Exposed β-strands pose a chemical problem for a binder: greasy side chains lie among charged ones and backbone polar groups, so covering the former risks stripping water from the latter. Such a surface is the site here, on an IDEAL domain-containing protein from Bacillus. All structures and effects below are computed, and none comes from measurement.

Target: MRNIVEGDWVEALGEVDRRMFHISGYVVKISEGEILVKTTKGKYTAVPKHWVKNLDVTITKDELKALIDLSLDIKDEHLFRMCVRDLQALQDK

Starting nanobody: EVQLQASGGGLVQAGGSLRLSCAASRSISSFIMNGWYRQAPGKQRELVASILGSGSTYYPDSVKGRFAISRDNAENTVYLQMNSLKPEDTAVYYCNTQSYNGEEFWGQGTQVTVSS

Backbone model:
């Protein structure tokens, strides 16, 4: 599995206290043992790096459009640019 | 089981500074993340700063360069230094923590009002 970078869409799976957590979103910050992920519902969640199972997650156009709307509401230019980039890439296919 | 007490809000003129504090009832070194959020009337709650367990920080563009998150493990306290404040920074500010076991905890809000 290649190195995680900011802007990757990832799928992470973890178990805590007999509960399974399934998190999908894009990486906004990377540190030594953790990453900060913005989920498709616009929530920021930190996860341990070893929970990442898939770096090739495909986000839908509808999910990207929802994140674009959120980024405009919260004035998050970085999130906006990343989502527009990814939406354009899906449309050009 | 984790209690967070946010304080330090108030009224300040544009261009001024404030420092918010968030005191935790447990050691802050045990959390995977501490963060500060804000919510203005009629708007969604938004992240304005986060610090990960290893010390890396993140800021959205709207506050980058003006806000700084830090922590003091000896005092079990997380801080938000807010500089160059603007009227659009007016909001209720909340501190938040996430533990490694997936639990998330929120403090009470503290009002920050920036006058022109």
């Amino acid at each position: 599995m290649r190195n995680i970078v900011e802007g990757d869409w990832v799928e992470a799976l973890g178990e805590v206290d007999r509960r399974m957590f399934h998190i999908s979103g894009y990486v906004v910050k990377i540190s030594e043992g953790e990453i900060l992920v913005k989920t498709t519902k616009g929530k920021y969640t930190a996860v341990p790096k070893h929970w990442v199972k898939n770096l090739d997650v495909t986000i839908t156009k509808d999910e990207l459009k929802a994140l674009i709307d959120l980024s405009l509401d919260i004035k998050d230019e970085h999130l906006f640019r990343m989502c527009v980039r990814d939406l354009q890439a899906l449309q050009d296919k | 089981e984790v209690q967070l007490q946010a304080s330090g809000g108030g009224l300040v003129q544009a261009g001024g500074s404030l420092r918010l504090s968030c005191a935790a009832s447990r050691s802050i070194s045990s959390f995977i993340m501490n963060g500060w959020y804000r919510q203005a009337p009629g708007k969604q709650r938004e992240l304005v700063a986060s610090i990960l367990g290893s010390g890396s920080t993140y800021y959205p563009d709207s506050v980058k360069g003006r806000f700084a998150i830090s922590r003091d493990n000896a005092e079990n306290t997380v801080y938000l230094q807010m500089n160059s404040l603007k009227p659009e920074d007016t909001a209720v500010y909340y501190c938040n923590t996430q533990s490694y076991n997936g639990e998330e905890f929120w403090g009470q809000g503290t009002q920050v009002t920036v006058s022109s």

Numbering runs sequentially along each chain, not by an antibody scheme. Every replacement is in the binder, and each step modifies the incumbent, the best design so far.

In CDR2, S50G and Y58T replace a serine grazing target L36 and a tyrosine packed against target V28, K29, L36 and Y44. Is binding preserved?

Prediction: No, it is reduced, and no reliable pose emerges. Lost ring packing is a plausible cause, though neither replacement is isolated.

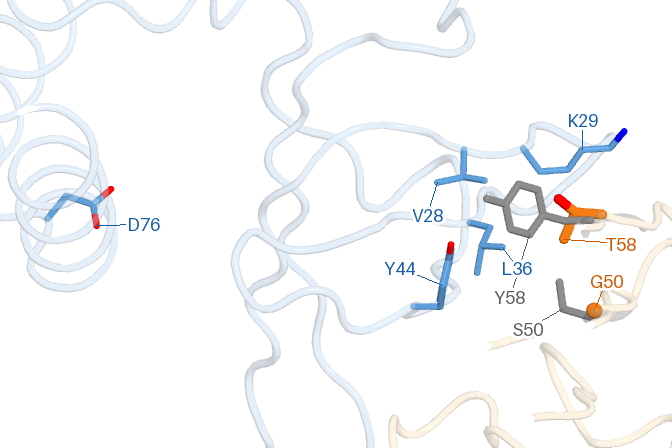
Y58T and S50G near target V28, K29, L36 and Y44, with old side chains gray, new ones orange and target residues blue. Throughout, dashed lines are the polar contacts of just the one model drawn; the text follows the consensus of the predictions, so the two can differ.

Q98L replaces a CDR3 glutamine that lies against target A46 and hydrogen-bonds to its backbone. Weaker or stronger?

Prediction: Much weaker, with no dependable pose. Leucine's side chain cannot make that bond, which may matter in this particular design.

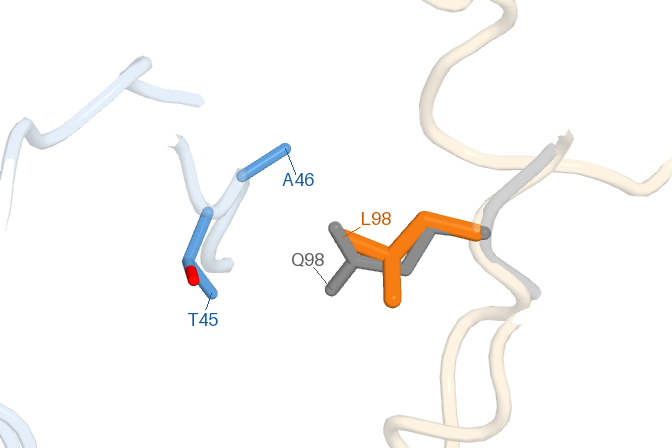
Q98L, overlaid on the earlier pose, beside target T45 and A46.

M33V, S56E, T57V and Y58W come together. M33 packs against target L36 and A46, S56 and more lightly T57 meet target K29, and Y58 covers the target's V28 patch. True or false: this variant binds less tightly than the incumbent.

Prediction: True, far less tightly. Without a credible pose, the blame cannot be apportioned.

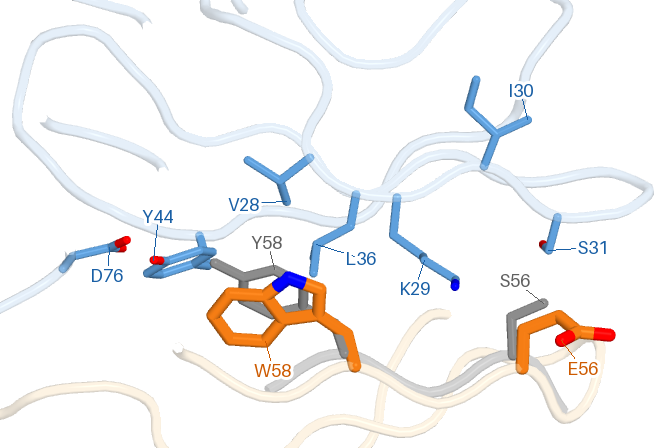
Y58W and S56E, overlaid on the earlier pose, near target V28, K29 and L36.

G102Y puts a ring on a CDR3 glycine that only brushes target V16. Does this tend to improve or spoil binding?

Prediction: It tends to improve it, and the variant becomes the incumbent. Y102 packs against target F21, I23 and W51 and hydrogen-bonds to the backbone of target A46. Covering this hydrophobic patch probably outweighs the packing lost at binder I32.

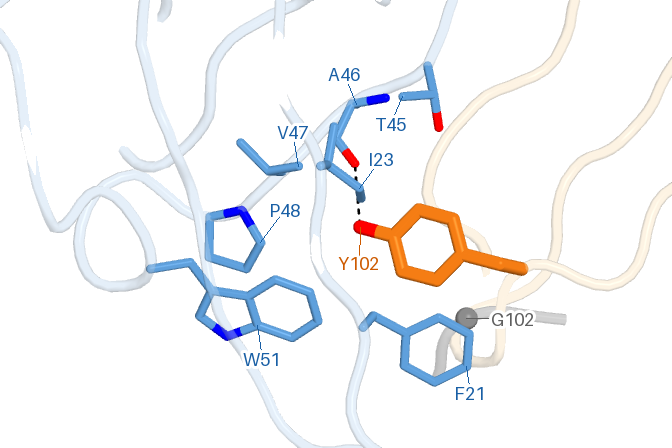
G102Y with target F21, I23, A46 and W51.

G53A adds a methyl group to a CDR2 glycine that skims target E34. Is this variant a poorer binder than the incumbent?

Prediction: Yes, poorer. A53 gains a backbone hydrogen bond to target E34, but binder M33 trades target L36 and T45 for A46. That shift may be the cost in this setting.

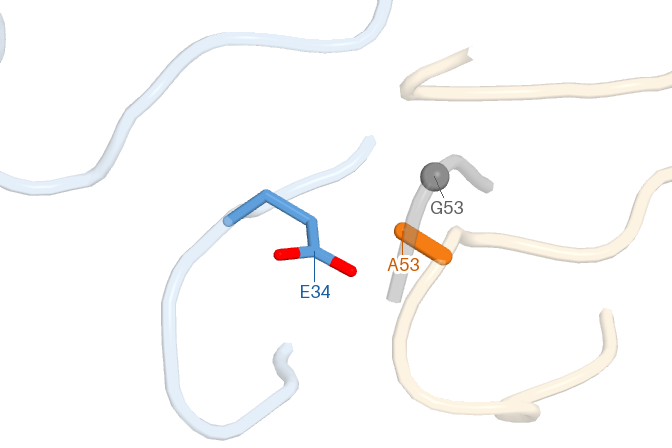
G53A beside target E34.

L52M is paired with G53A. L52 rests on target E34, L36 and A46, while G53 hardly reaches E34. Would the pair make binding worse or better?

Prediction: Worse. M52 additionally reaches target K29 and I35, yet binder M33 again leaves target L36 and T45, and binder S54 loses its backbone bond to target E34. Those losses may outweigh the added reach.

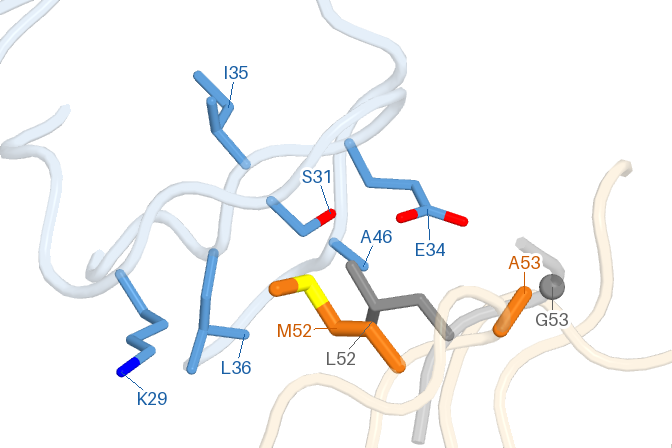
L52M and G53A with target K29, E34, I35 and L36.

L52I, T57I, Y100W and Y102D span two loops. L52 sits on target L36 and its neighbors, T57's backbone bonds to target K29, Y100 contacts target V16 and D17, and Y102 covers target F21, I23 and W51. Does binding survive?

Prediction: It falls sharply, with no trustworthy pose. A charged aspartate facing a hydrophobic patch is one suspect among several.

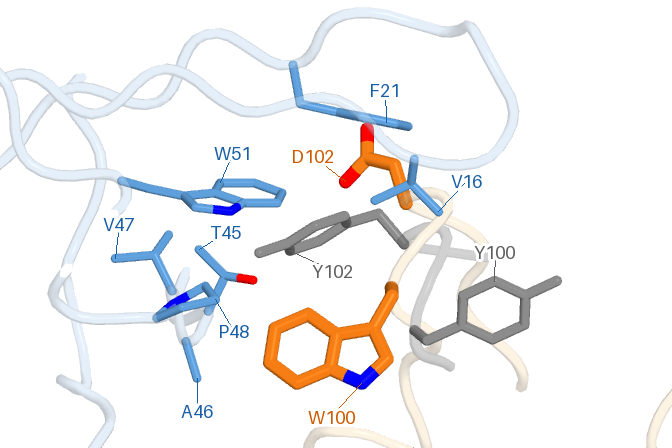
Y100W and Y102D, overlaid on the earlier pose, near target V16, F21 and W51.

N101V replaces a CDR3 asparagine in glancing contact with target V16, R19 and F21. Is the variant weaker or stronger?

Prediction: Much weaker. V101 packs against target V16 and its backbone bonds to target R19, while several contacts elsewhere shift. These changes do not readily explain so large a drop.

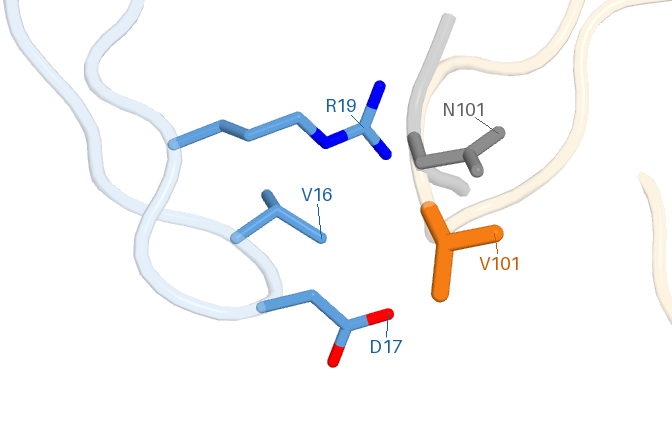
N101V with target V16, D17 and R19.

L52H and Y58M replace residues that both touch target L36, with L52 also on target E34 and A46, and Y58 on target V28 and K29. True or false: binding is looser than the incumbent's.

Prediction: True, far looser, and no pose is convincing. A polar imidazole may suit the patch poorly, or the missing tyrosine may be responsible.

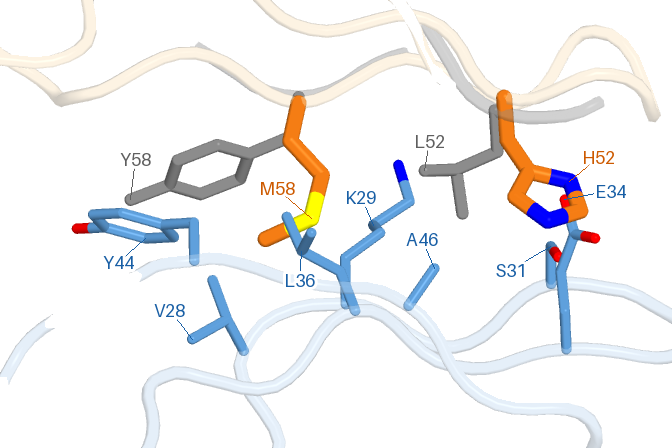
L52H and Y58M, overlaid on the earlier pose, near target V28, E34 and L36.

Y58F removes just the hydroxyl from the ring lying on target V28, K29 and L36. Is this likely to help or harm binding?

Prediction: It harms it. F58 keeps target V28 and L36 and gains Y44 but loses K29. The hydroxyl may help seat the ring, although no hydrogen bond from it is evident.

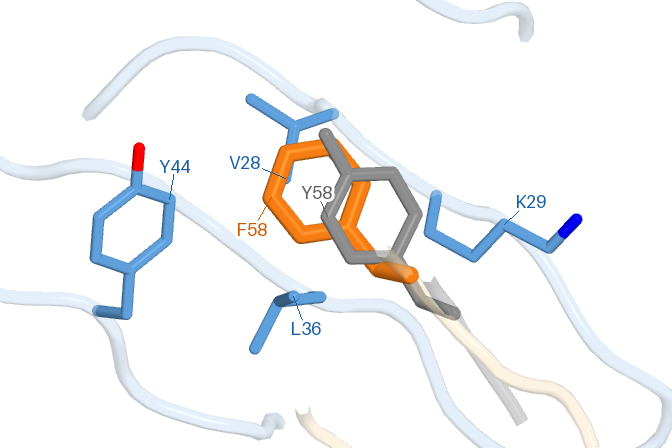
Y58F with target V28, K29, L36 and Y44.

I32H replaces a CDR1 isoleucine packed against target A46. Does this make a poorer binder?

Prediction: Yes, a poorer one. H32 still touches target A46, but binder L52 loses that contact and binder T57 loses its bond to target K29. A flat, polar ring probably fits less well than an aliphatic chain.

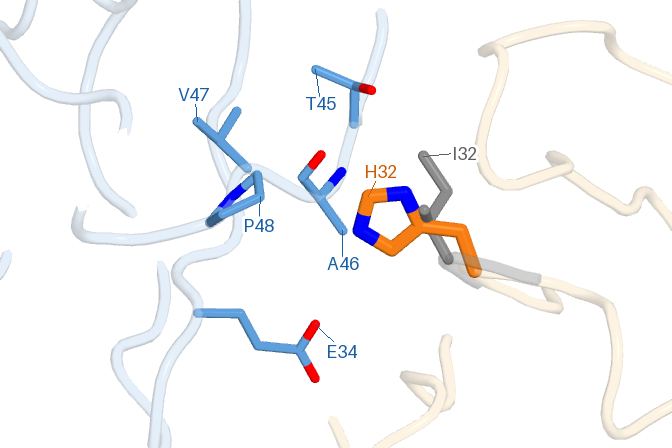
I32H with target E34, A46, V47 and P48.

L52N, S54L, Y58F and Y102L arrive together. L52 and Y58 flank target L36, S54 hydrogen-bonds to target E34, and Y102 lies on target F21, I23 and W51. Hypothetically, is binding worse or better?

Prediction: Much worse, with no reliable pose. Y58F is already unfavorable alone, and the other contributions cannot be separated.

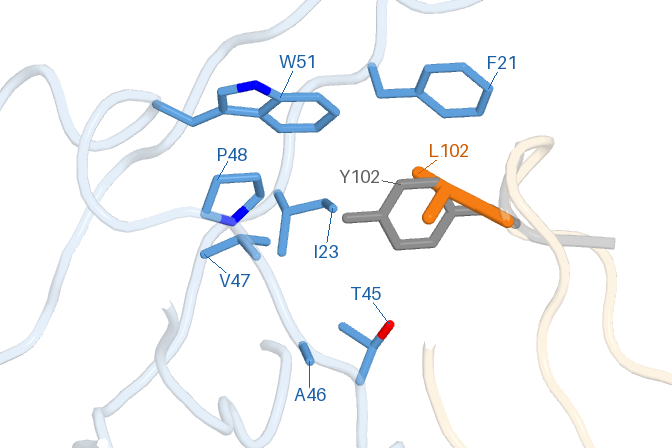
Y102L, overlaid on the earlier pose, near target F21, I23 and W51.

M33L and S56G accompany L52M and G53A. M33 packs against target L36, Y44 and T45, and L52 against target E34, L36 and A46. G53 grazes target E34, and S56 target K29 and S31. Is binding preserved?

Prediction: Preserved and improved, so all four replacements enter the incumbent. L33 holds target L36, T45 and A46, M52 extends to target K29, S31 and I35, and G56's backbone bonds to target S31. Since L52M with G53A is unfavorable by itself, M33L, S56G or both apparently make the difference, perhaps by accommodating the methionine.

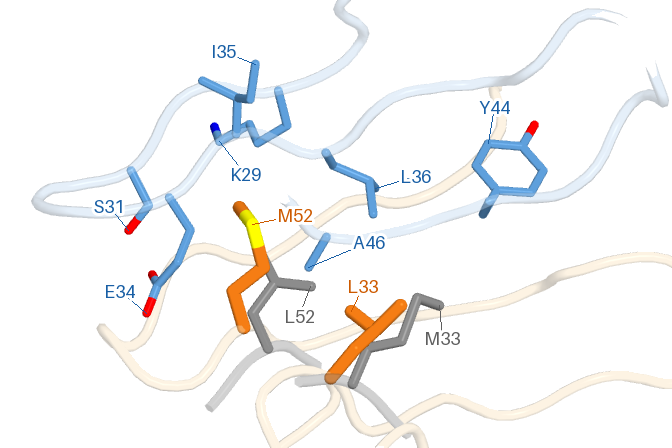
L52M and M33L with target K29, S31, I35, L36 and A46.

S54K replaces a serine hydrogen-bonded to target S31 and E34. Does binding weaken or strengthen?

Prediction: Neither, and the incumbent stays. K54 keeps the backbone bond to target E34 and packs against target E32 and E34. Lying beside these acidic residues may offset the lost side-chain bonds.

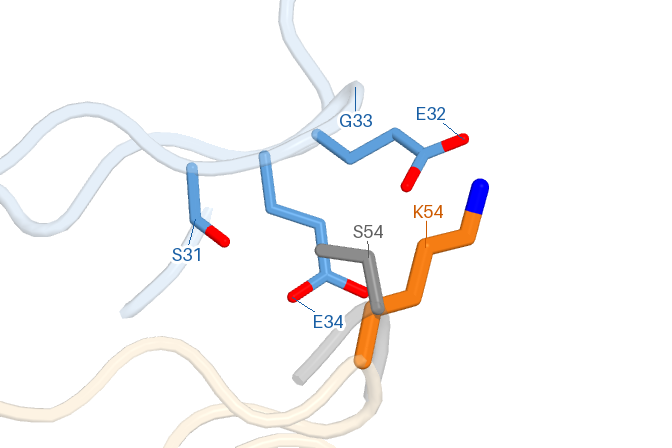
S54K with target S31, E32 and E34.

Y58G removes the side chain covering target V28, K29, L36 and Y44. True or false: the variant binds less tightly than the incumbent.

Prediction: True, by a wide margin. G58 makes no lasting contact, and binder M52 slips off target K29. This single replacement suggests that the ring is a major anchor.

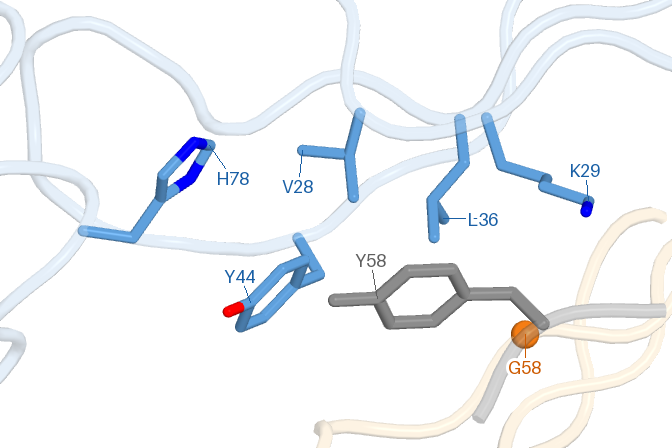
Y58G with target V28, K29, L36 and Y44.

I28L is combined with Q98L. I28, in CDR1, has no steady contact with the target, and Q98 now just packs against target T45. Do they tend to improve or spoil binding?

Prediction: They tend to improve it, and both join the incumbent. L28 stays clear, L98 packs against target T45, and binder I32 gains target V47. Unlike in the starting design, Q98 has no hydrogen bond to surrender, which may explain why leucine is now acceptable. A contribution from I28L cannot be excluded.

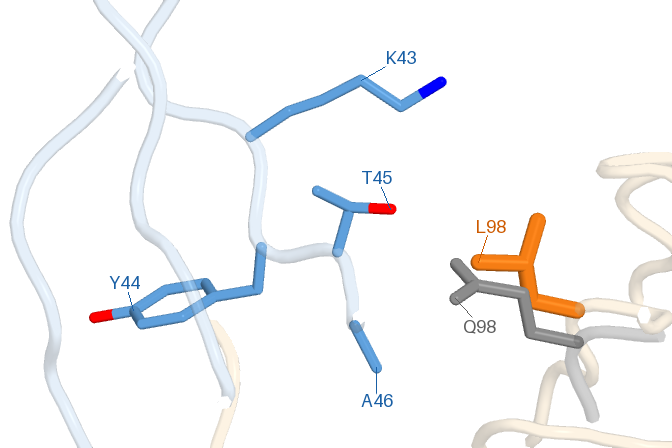
Q98L with target K43, Y44, T45 and A46.

L33I and G55V replace a leucine on target L36, T45 and A46 and a glycine just brushing target S31. Is the result a poorer binder?

Prediction: Yes, far poorer, with no dependable pose. Both new side chains branch close to the backbone, and either could disturb the fit.

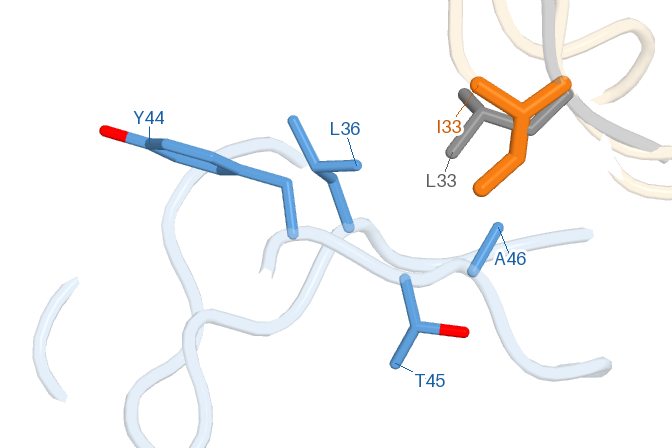
L33I, overlaid on the earlier pose, near target L36, T45 and A46.

I32V and Y102S shorten two side chains. I32 touches target E34, A46, V47 and P48, while Y102 covers target F21, I23 and W51 and bonds to A46. Would binding be worse or better?

Prediction: Much worse. V32 retains only target A46, and S102 scarcely reaches target F21. Lost hydrophobic coverage is the likely reason, though each replacement's share is unknown.

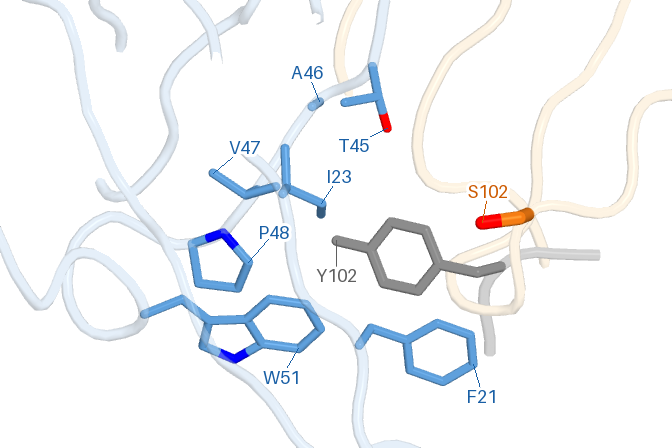
Y102S with target F21, I23, A46 and W51.

L98G removes the side chain resting on target T45. Is binding maintained?

Prediction: No, it is greatly reduced. G98 has no steady contact, and binder I32 loses target E34, V47 and P48. Bulk here probably supports the neighboring loop as well as touching the target.

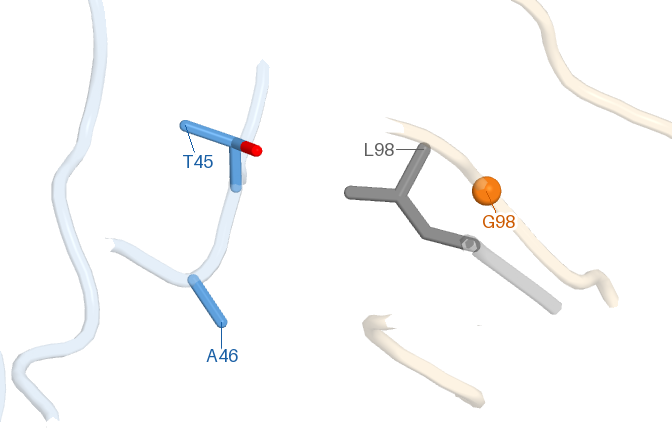
L98G beside target T45 and A46.

The best design overall carries I28L, M33L, L52M, G53A, S56G, Q98L and G102Y. It has a confidently modelled interface and is predicted to bind far better than the start.

Final sequence: EVQLQASGGGLVQAGGSLRLSCAASRSLSSFILNGWYRQAPGKQRELVASIMASGGTYYPDSVKGRFAISRDNAENTVYLQMNSLKPEDTAVYYCNTLSYNYEEFWGQGTQVTVSS

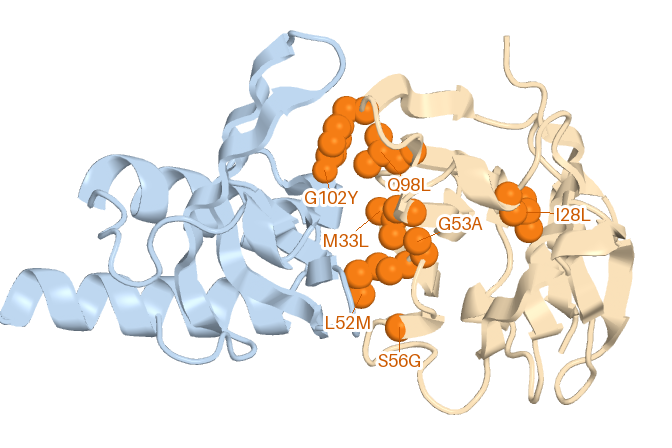
The final complex, with the target pale blue, the binder pale orange and side chains differing from the start as orange spheres.

For this target, the predictions favor two tyrosine anchors: binder Y58 on target V28, K29, L36 and Y44, and binder Y102 on target F21, I23 and W51, with a hydrogen bond to the A46 backbone. Between them, they favor nonpolar binder side chains, I32, L33, M52 and L98, over target L36 and the stretch from T45 to P48. M52 and L98 appear only in winning combinations, having fared badly in other settings.

Polar contacts finish the edges. Binder position 54 bonds to target E34 and accepts serine or lysine, binder G56 offers its backbone to target S31, and binder E104 forms a salt bridge with target K43, although its importance is untested.

The predictions argue against glycine at binder positions 58 or 98, phenylalanine at 58, histidine at 32 and valine at 101. Less directly, they discourage small or charged residues at 102 and polar ones at 52.